The target is a helix-turn-helix protein from Pseudomonadota.

Target sequence: MEYDKDEFDNVTIPFEVVKIKLEQNINSLGAWRIYRNLSQQEVAEKTGLSQSAISQAERKGNRPQKRTREKLAKIYGCTPEQLAV

Starting nanobody, numbered sequentially: QVQLQESGGGLVQAGGSLRLSCAASGRTSGILIVGWFRKAPGKEREFVAAILLSSGSTYYADSVKGRFAFSRDNAKNTVYLQMNSLKPEDTAVYYCVAEQAEPVDPDDDEMKNYWGQGTQVTVSS

In silico complex, binder last:
Amino acid sequence: MEYDKDEFDNVTIPFEVVKIKLEQNINSLGAWRIYRNLSQQEVAEKTGLSQSAISQAERKGNRPQKRTREKLAKIYGCTPEQLAV
Amino acid sequence: QVQLQESGGGLVQAGGSLRLSCAASGRTSGILIVGWFRKAPGKEREFVAAILLSSGSTYYADSVKGRFAFSRDNAKNTVYLQMNSLKPEDTAVYYCVAEQAEPVDPDDDEMKNYWGQGTQVTVSS
């Protein structure tokens, strides 16, 4: 299995985030929210977005944009790179 | 796009070892995470182990820590799960799963999970 070795080199994520991503078929944004014990409504309030927009952004088939990752990384206390993996 | 085939399951006595393989075919680029889950009769499917391919970080459920270990053969597009000190409670069908990025247009990727068909591991006392 092959990946670009210099892309996100040395990025690690918590065990529970990996488990949630695989178990719940949800992207990194959703997995980190669950890991931080935040509801979609709480994240919507912190971002100024609707709950439905948060729900859409967390779908597995949606890879989050860099600007979205930067905003949410501050809320989840992680790096934008940790939200890309 | 990626297709996963597990192999290496079988019947083994308690205390024995097996090595499971998860071989990737089709599109093998963009794979970010490879994991193993298992399903035993009368139990819910449970997480066993995963590897984050970008960093090489490995993750194990508490029930298998110290007994199971990942390795990989990039030339064969395969990851392995070495299973040592096997116990009857390790009896299950083991499934490989991969998270893969797929470029669907110039500005976007699609992330999907792909599952193998499973391989049976039976540990007798």

All structures and outcomes here are computed predictions, not experimental measurements.

## Candidate 1

Problem: How does the starting nanobody respond to L53W/S54G in CDR2 with N113D in CDR3?

Solution: Predicted binding is weaker. Asp113 forms a salt bridge with target Lys60 but loses Asn113's hydrogen bonds to target Asn25 and the Lys21 backbone. Trp53 finds no steady partner, and Gly54 only grazes the target. The start remains the working design.

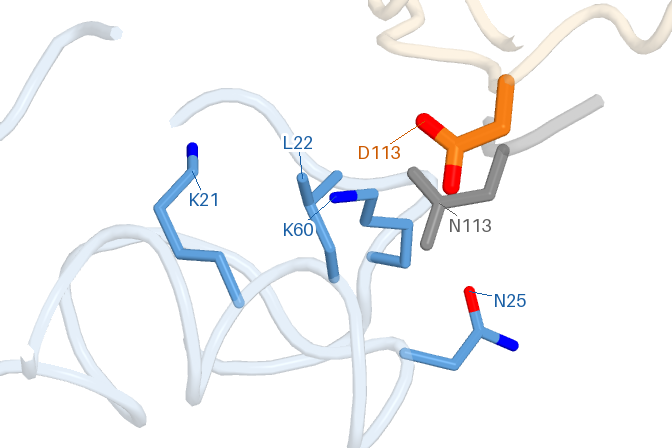
N113D near target Lys21, Asn25 and Lys60, with the old side chain gray, the new one orange and target residues blue. Here and below, any dashes link polar atoms that lie close in one sampled model; the description keeps to bonds found in a majority of the models.

## Candidate 2

Problem: What if L53W/N113D comes with V34I in CDR1?

Solution: The candidate is far inferior by the score. No reliable pose emerges, so contacts cannot explain why. The original Val34 rests against target Met1.

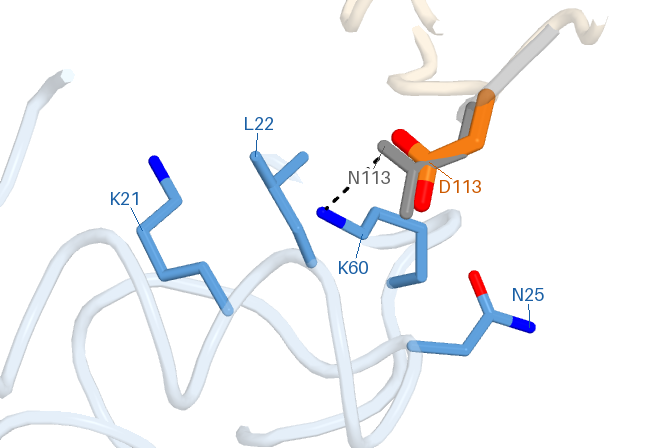
N113D with target Lys21, Leu22, Asn25 and Lys60.

## Candidate 3

Problem: What does E110S/M111E do in CDR3?

Solution: It is expected to hurt. Ser110 gives up Glu110's contact with target Gly61, and Glu111 loses methionine's packing on target Arg63 without gaining a salt bridge.

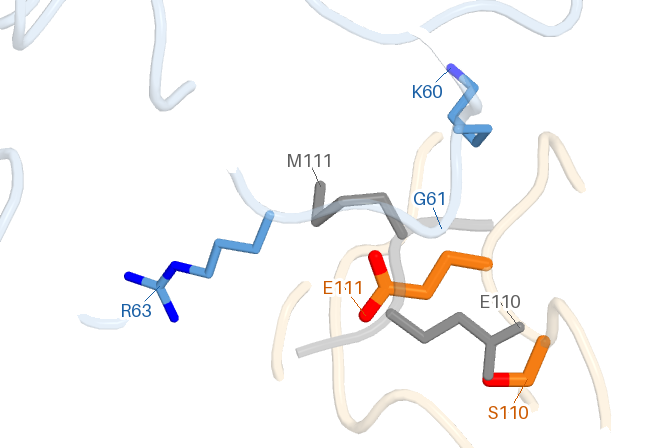
E110S/M111E near target Lys60, Gly61 and Arg63.

## Candidate 4

Problem: How does L53I/D109W/M111Y, spanning CDR2 and CDR3, fare?

Solution: It is inferior by the score. Trp109 still lies against target Arg63 but, being neutral, cannot keep aspartate's salt bridge. Tyr111 adds packing and a backbone hydrogen bond at target Lys60, apparently too little compensation. Ile53 makes no lasting contact.

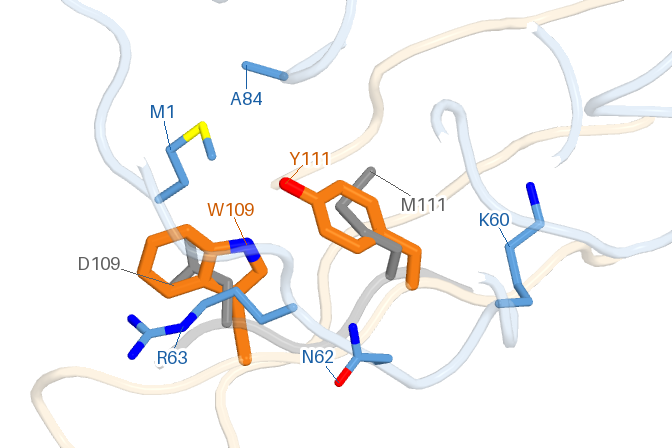
D109W/M111Y near target Lys60 and Arg63.

## Candidate 5

Problem: What follows from V34I with D108E in CDR3?

Solution: Predicted binding is essentially unchanged, and the working design stays. Ile34 meets target Met1 as valine does, while Glu108 loses only a glancing contact with target Arg63. V34I alone therefore seems unlikely to explain candidate 2.

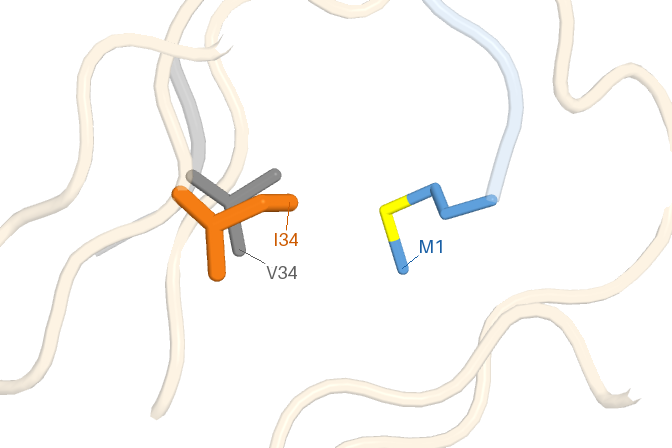
V34I beside target Met1.

## Candidate 6

Problem: How does Y59F in CDR2 combine with N113T?

Solution: Predicted binding is much weaker, with no dependable pose. In the working design, Tyr59 covers target Phe15 and Val18 and hydrogen-bonds to the target's Ile13 backbone. Phenylalanine lacks the hydroxyl for that bond, and threonine may not reach Asn113's partners.

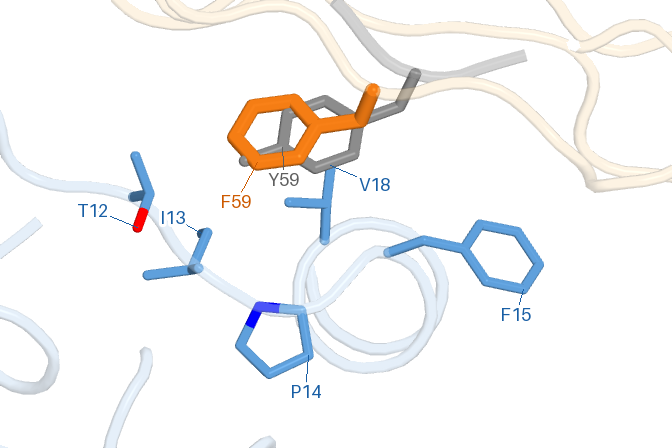
Y59F with target Ile13, Phe15 and Val18.

## Candidate 7

Problem: What about Y59W/N113T with I33V in CDR1?

Solution: This is expected to hurt greatly, and the model cannot place the nanobody confidently. Valine shortens a side chain that sits against target Val18, Lys21 and Leu22, while tryptophan changes the ring's size and bonding geometry. N113T, shared with candidate 6, is also suspect.

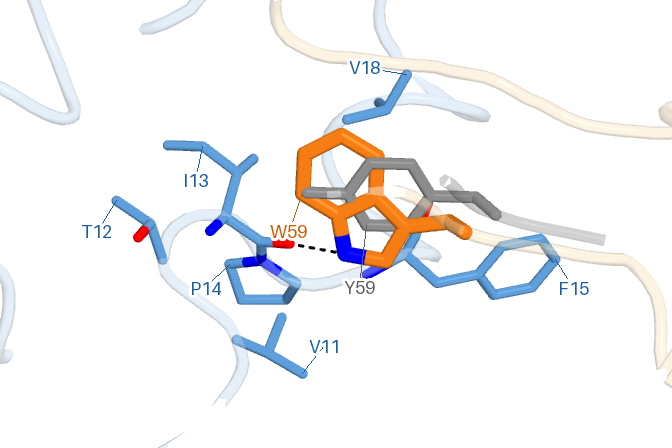
Y59W with target Ile13, Phe15 and Val18.

## Candidate 8

Problem: What is the effect of L32I in CDR1 with D109F?

Solution: Predicted binding weakens. Ile32 gains packing on target Tyr3 and Phe8, but Phe109 only brushes target Arg63. As in candidate 4, an aromatic ring here forfeits the salt bridge.

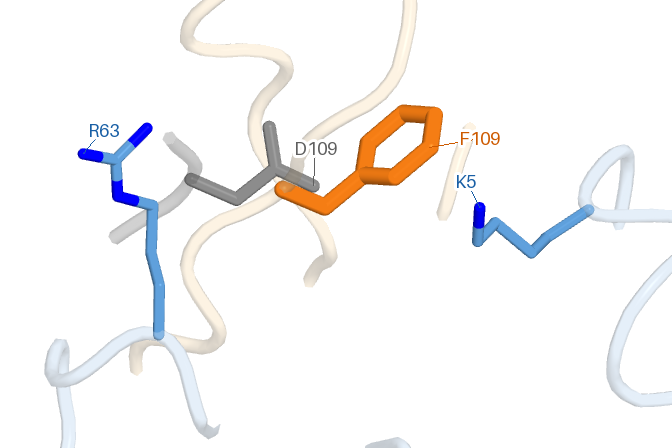
D109F near target Lys5 and Arg63.

## Candidate 9

Problem: How does G35N in CDR1 fare with S54D?

Solution: By the score it is far inferior, and its pose is uncertain. Gly35 lies near target Leu22, and Ser54 near target Phe8 and Asp9. Crowding at the first site or charge repulsion at the second is plausible.

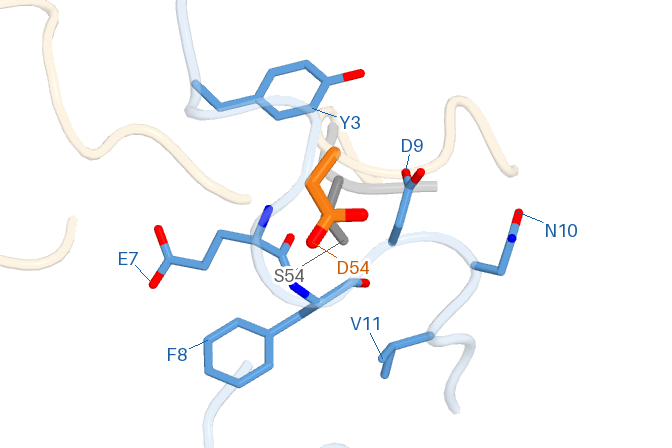
S54D overlaid on the working design's pose, near target Phe8, Asp9 and Asn10.

## Candidate 10

Problem: What happens with two alanines in CDR2, L53A/Y59A?

Solution: The pair is expected to hurt. Ala53 has no steady contact. Ala59 still touches target Phe15 but loses target Val18 and the hydrogen bond to target Ile13. A pose survives, so losing that bond probably does not fully explain candidates 6 and 7.

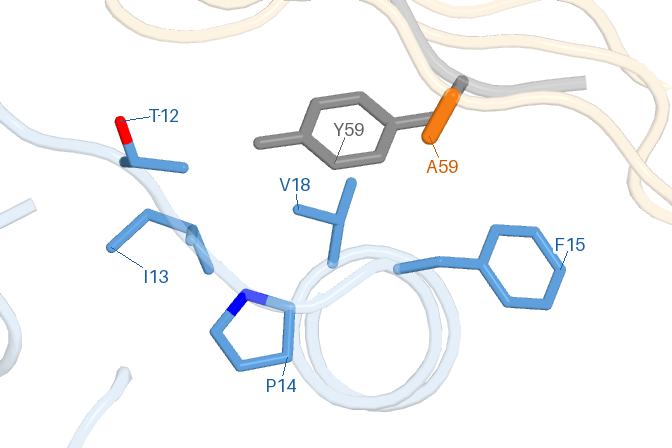
Y59A with target Ile13, Phe15 and Val18.

## Candidate 11

Problem: How does L53F fare with E99D/E110K in CDR3?

Solution: Predicted binding is stronger, and this becomes the working design. Where leucine only grazes target Met1 and Tyr3, Phe53 packs against both and adds a hydrogen bond from its backbone to the tyrosine. The shorter Asp99 keeps both salt bridges, to target Lys21 and Lys60. Lys110 has no steady partner, and the nanobody's Asp109 releases target Arg63. The ring's fit may outweigh those losses, though no candidate isolates it.

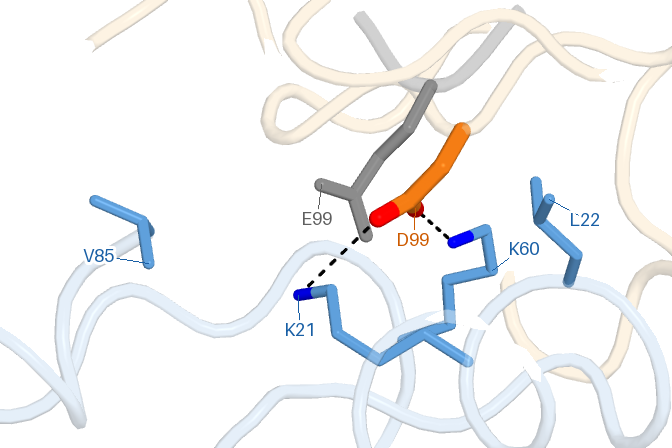
E99D with target Lys21 and Lys60.

## Candidate 12

Problem: What does S55L in CDR2 with K112Q/N113L in CDR3 do to the new working design?

Solution: Predicted binding becomes far weaker, and no trustworthy pose remains. In the working design, Ser55 hydrogen-bonds to the target's Val11 backbone, Lys112 rests on target Asn25, and Asn113 bonds to target Lys21, Leu22, Asn25 and Lys60. Leucine side chains cannot make hydrogen bonds, a likely cost.

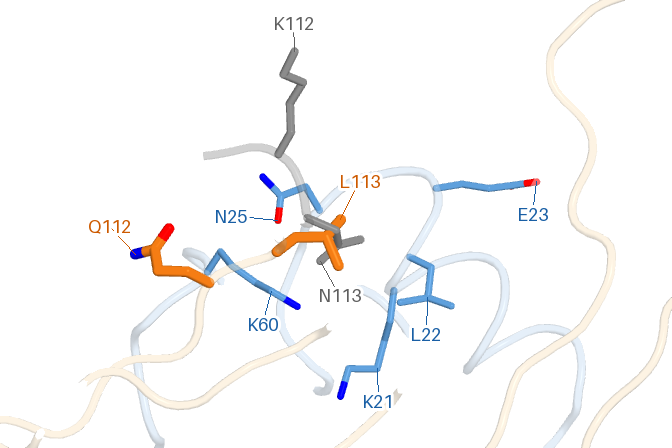
K112Q/N113L near target Lys21, Leu22, Asn25 and Lys60.

## Candidate 13

Problem: How does L32S/S54F, spanning CDR1 and CDR2, compare?

Solution: It is inferior by the score. Ser32 loses leucine's hydrophobic packing on target Tyr3 and Val85. Phe54 merely brushes target Phe8, giving up Ser54's hydrogen bonds to target Tyr3, Asn10 and Val11. The ring may be too bulky for this close approach.

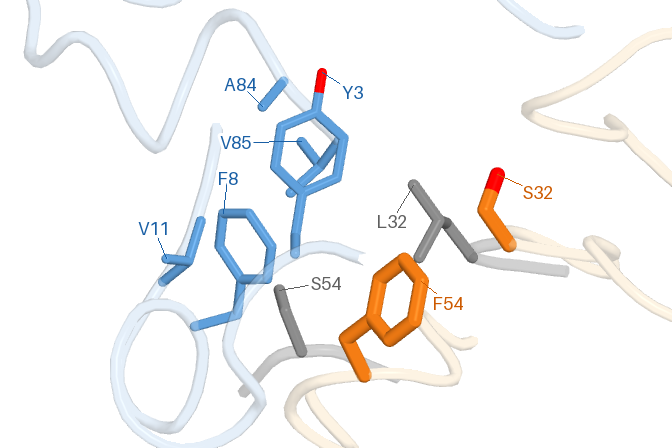
L32S/S54F near target Tyr3, Phe8, Val11 and Val85.

## Candidate 14

Problem: What comes of G30H in CDR1 with D99Y?

Solution: Predicted binding is weaker, and the nanobody docks differently. His30 loses glycine's backbone hydrogen bond to target Glu2. Neutral Tyr99 lies against target Ile13 and Val18 instead of pairing with the two lysines, which suggests the acid helps hold the pose.

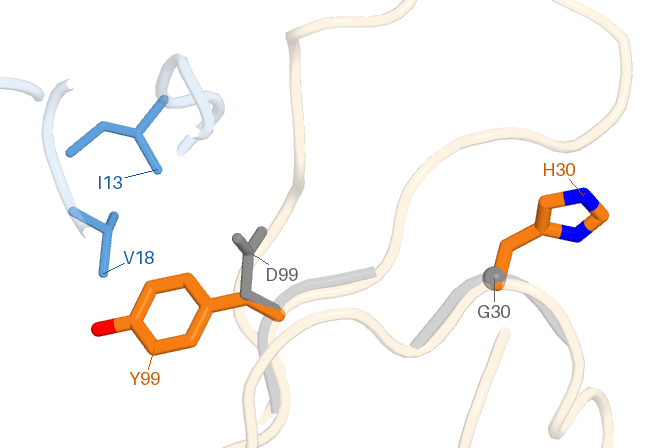
G30H/D99Y, with the earlier binder overlaid on the candidate's pose, near target Ile13 and Val18.

## Candidate 15

Problem: How does S57T in CDR2 combine with M111E?

Solution: The candidate is superior by the score and becomes the working design. Met111 only skims target Asn25 and Lys60, whereas Glu111 packs against target Arg59 and forms a salt bridge with it. Thr57, like serine, hardly meets target Thr12, so the bridge is the likelier cause. M111E makes no such bridge in candidate 3, suggesting that the surrounding loop matters.

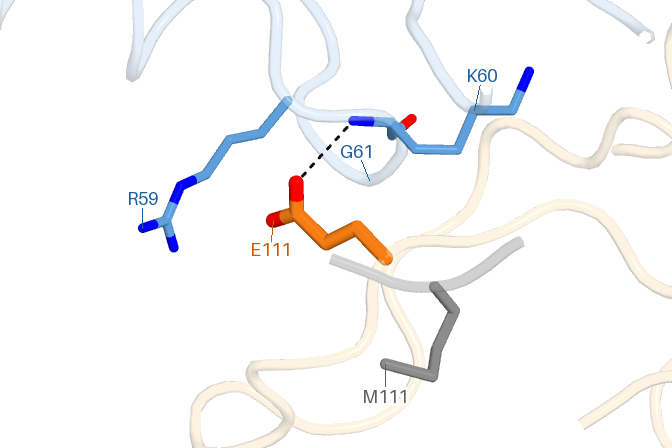
M111E near target Arg59, Lys60 and Gly61.

## Candidate 16

Problem: What is the effect of S54G with A101V/K112Y in CDR3?

Solution: It is expected to hurt badly, and no convincing pose is found. Glycine removes the Ser54 side chain, which nestles against target Tyr3 and Val85, and may loosen the loop. Ala101 hardly touches the target and Lys112 meets target Asn25, but added bulk at either could also contribute.

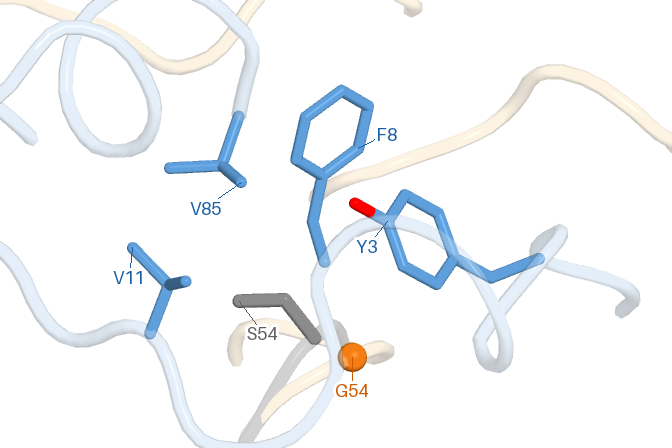
S54G overlaid on the working design's pose, near target Tyr3, Phe8, Val11 and Val85.

## Candidate 17

Problem: How does L32G/S54D fare?

Solution: Predicted binding is much weaker, and the pose shifts. Both positions lose their hold on target Tyr3 and Val85, and Asp54 keeps neither of serine's hydrogen bonds. The nanobody's Ala24 and Ile31 also leave target Met1, suggesting that these neighbouring contacts support one another.

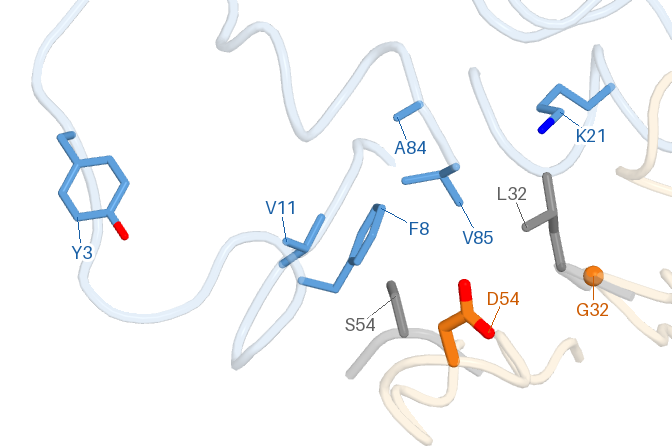
L32G/S54D near target Tyr3, Phe8, Val11 and Val85.

## Candidate 18

Problem: What follows from F53W with A101V/D109P?

Solution: The result is inferior by the score. Val101 gains packing on target Tyr3 and Arg63, and Pro109 also reaches that arginine, but Trp53 loses phenylalanine's contacts with target Met1 and Tyr3. As in candidate 1, the larger ring finds no steady place.

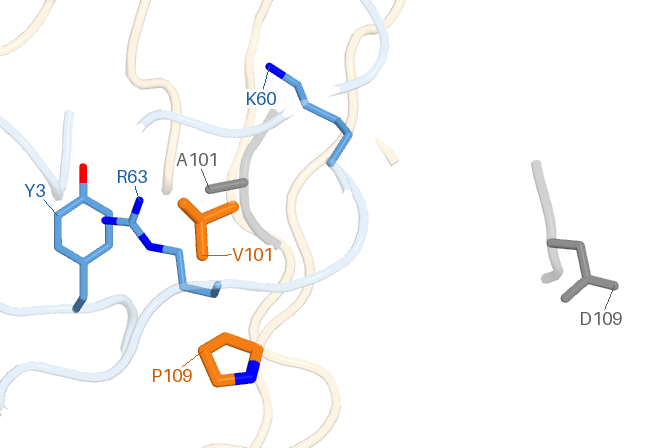
A101V/D109P near target Tyr3, Lys60 and Arg63.

## What the target wants

The best design is candidate 15, which carries L53F/S57T/E99D/E110K/M111E. It is far superior to the start by the score, and its interface is modelled with confidence.

Final sequence: QVQLQESGGGLVQAGGSLRLSCAASGRTSGILIVGWFRKAPGKEREFVAAILFSSGTTYYADSVKGRFAFSRDNAKNTVYLQMNSLKPEDTAVYYCVADQAEPVDPDDDKEKNYWGQGTQVTVSS

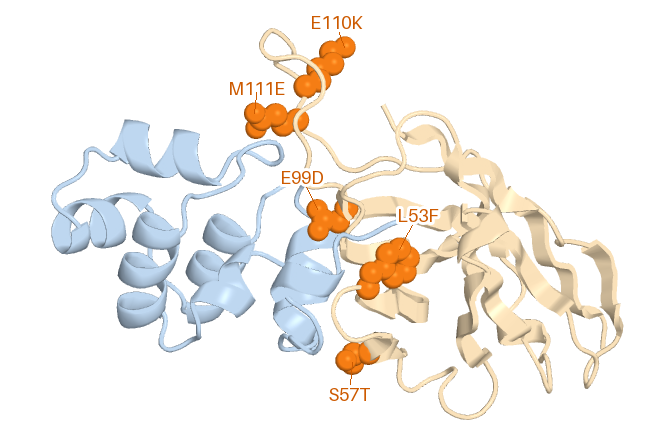
The final complex, with the target pale blue, the nanobody pale orange and side chains that differ from the start as orange spheres.

The predictions favor hydrophobic cover for two target patches. The nanobody's Ala24, Ile31, Leu32, Val34, Phe53 and Val79 gather around target Met1, Tyr3 and Val85, with phenylalanine fitting position 53 best among the residues tried. Its Ile33, Phe37, Phe47, Tyr59 and Val97 cover the target helix bearing Phe15, Val18 and Leu22.

They also favor keeping the nanobody's hydrogen-bonding side chains: small serines at 54 and 55 against the target's Asn10–Val11 backbone, Tyr59 at target Ile13, and Asn113 at target Lys21, Leu22 and Asn25. Acids suit position 99, facing target Lys21 and Lys60, and position 111 when it can reach target Arg59.

Candidates that replace Ser54, Tyr59 or Asn113, shrink Leu32, put tryptophan at 53 or remove the charge at 99 all have weaker predicted binding. Those changes look best avoided, although each is tested only alongside others.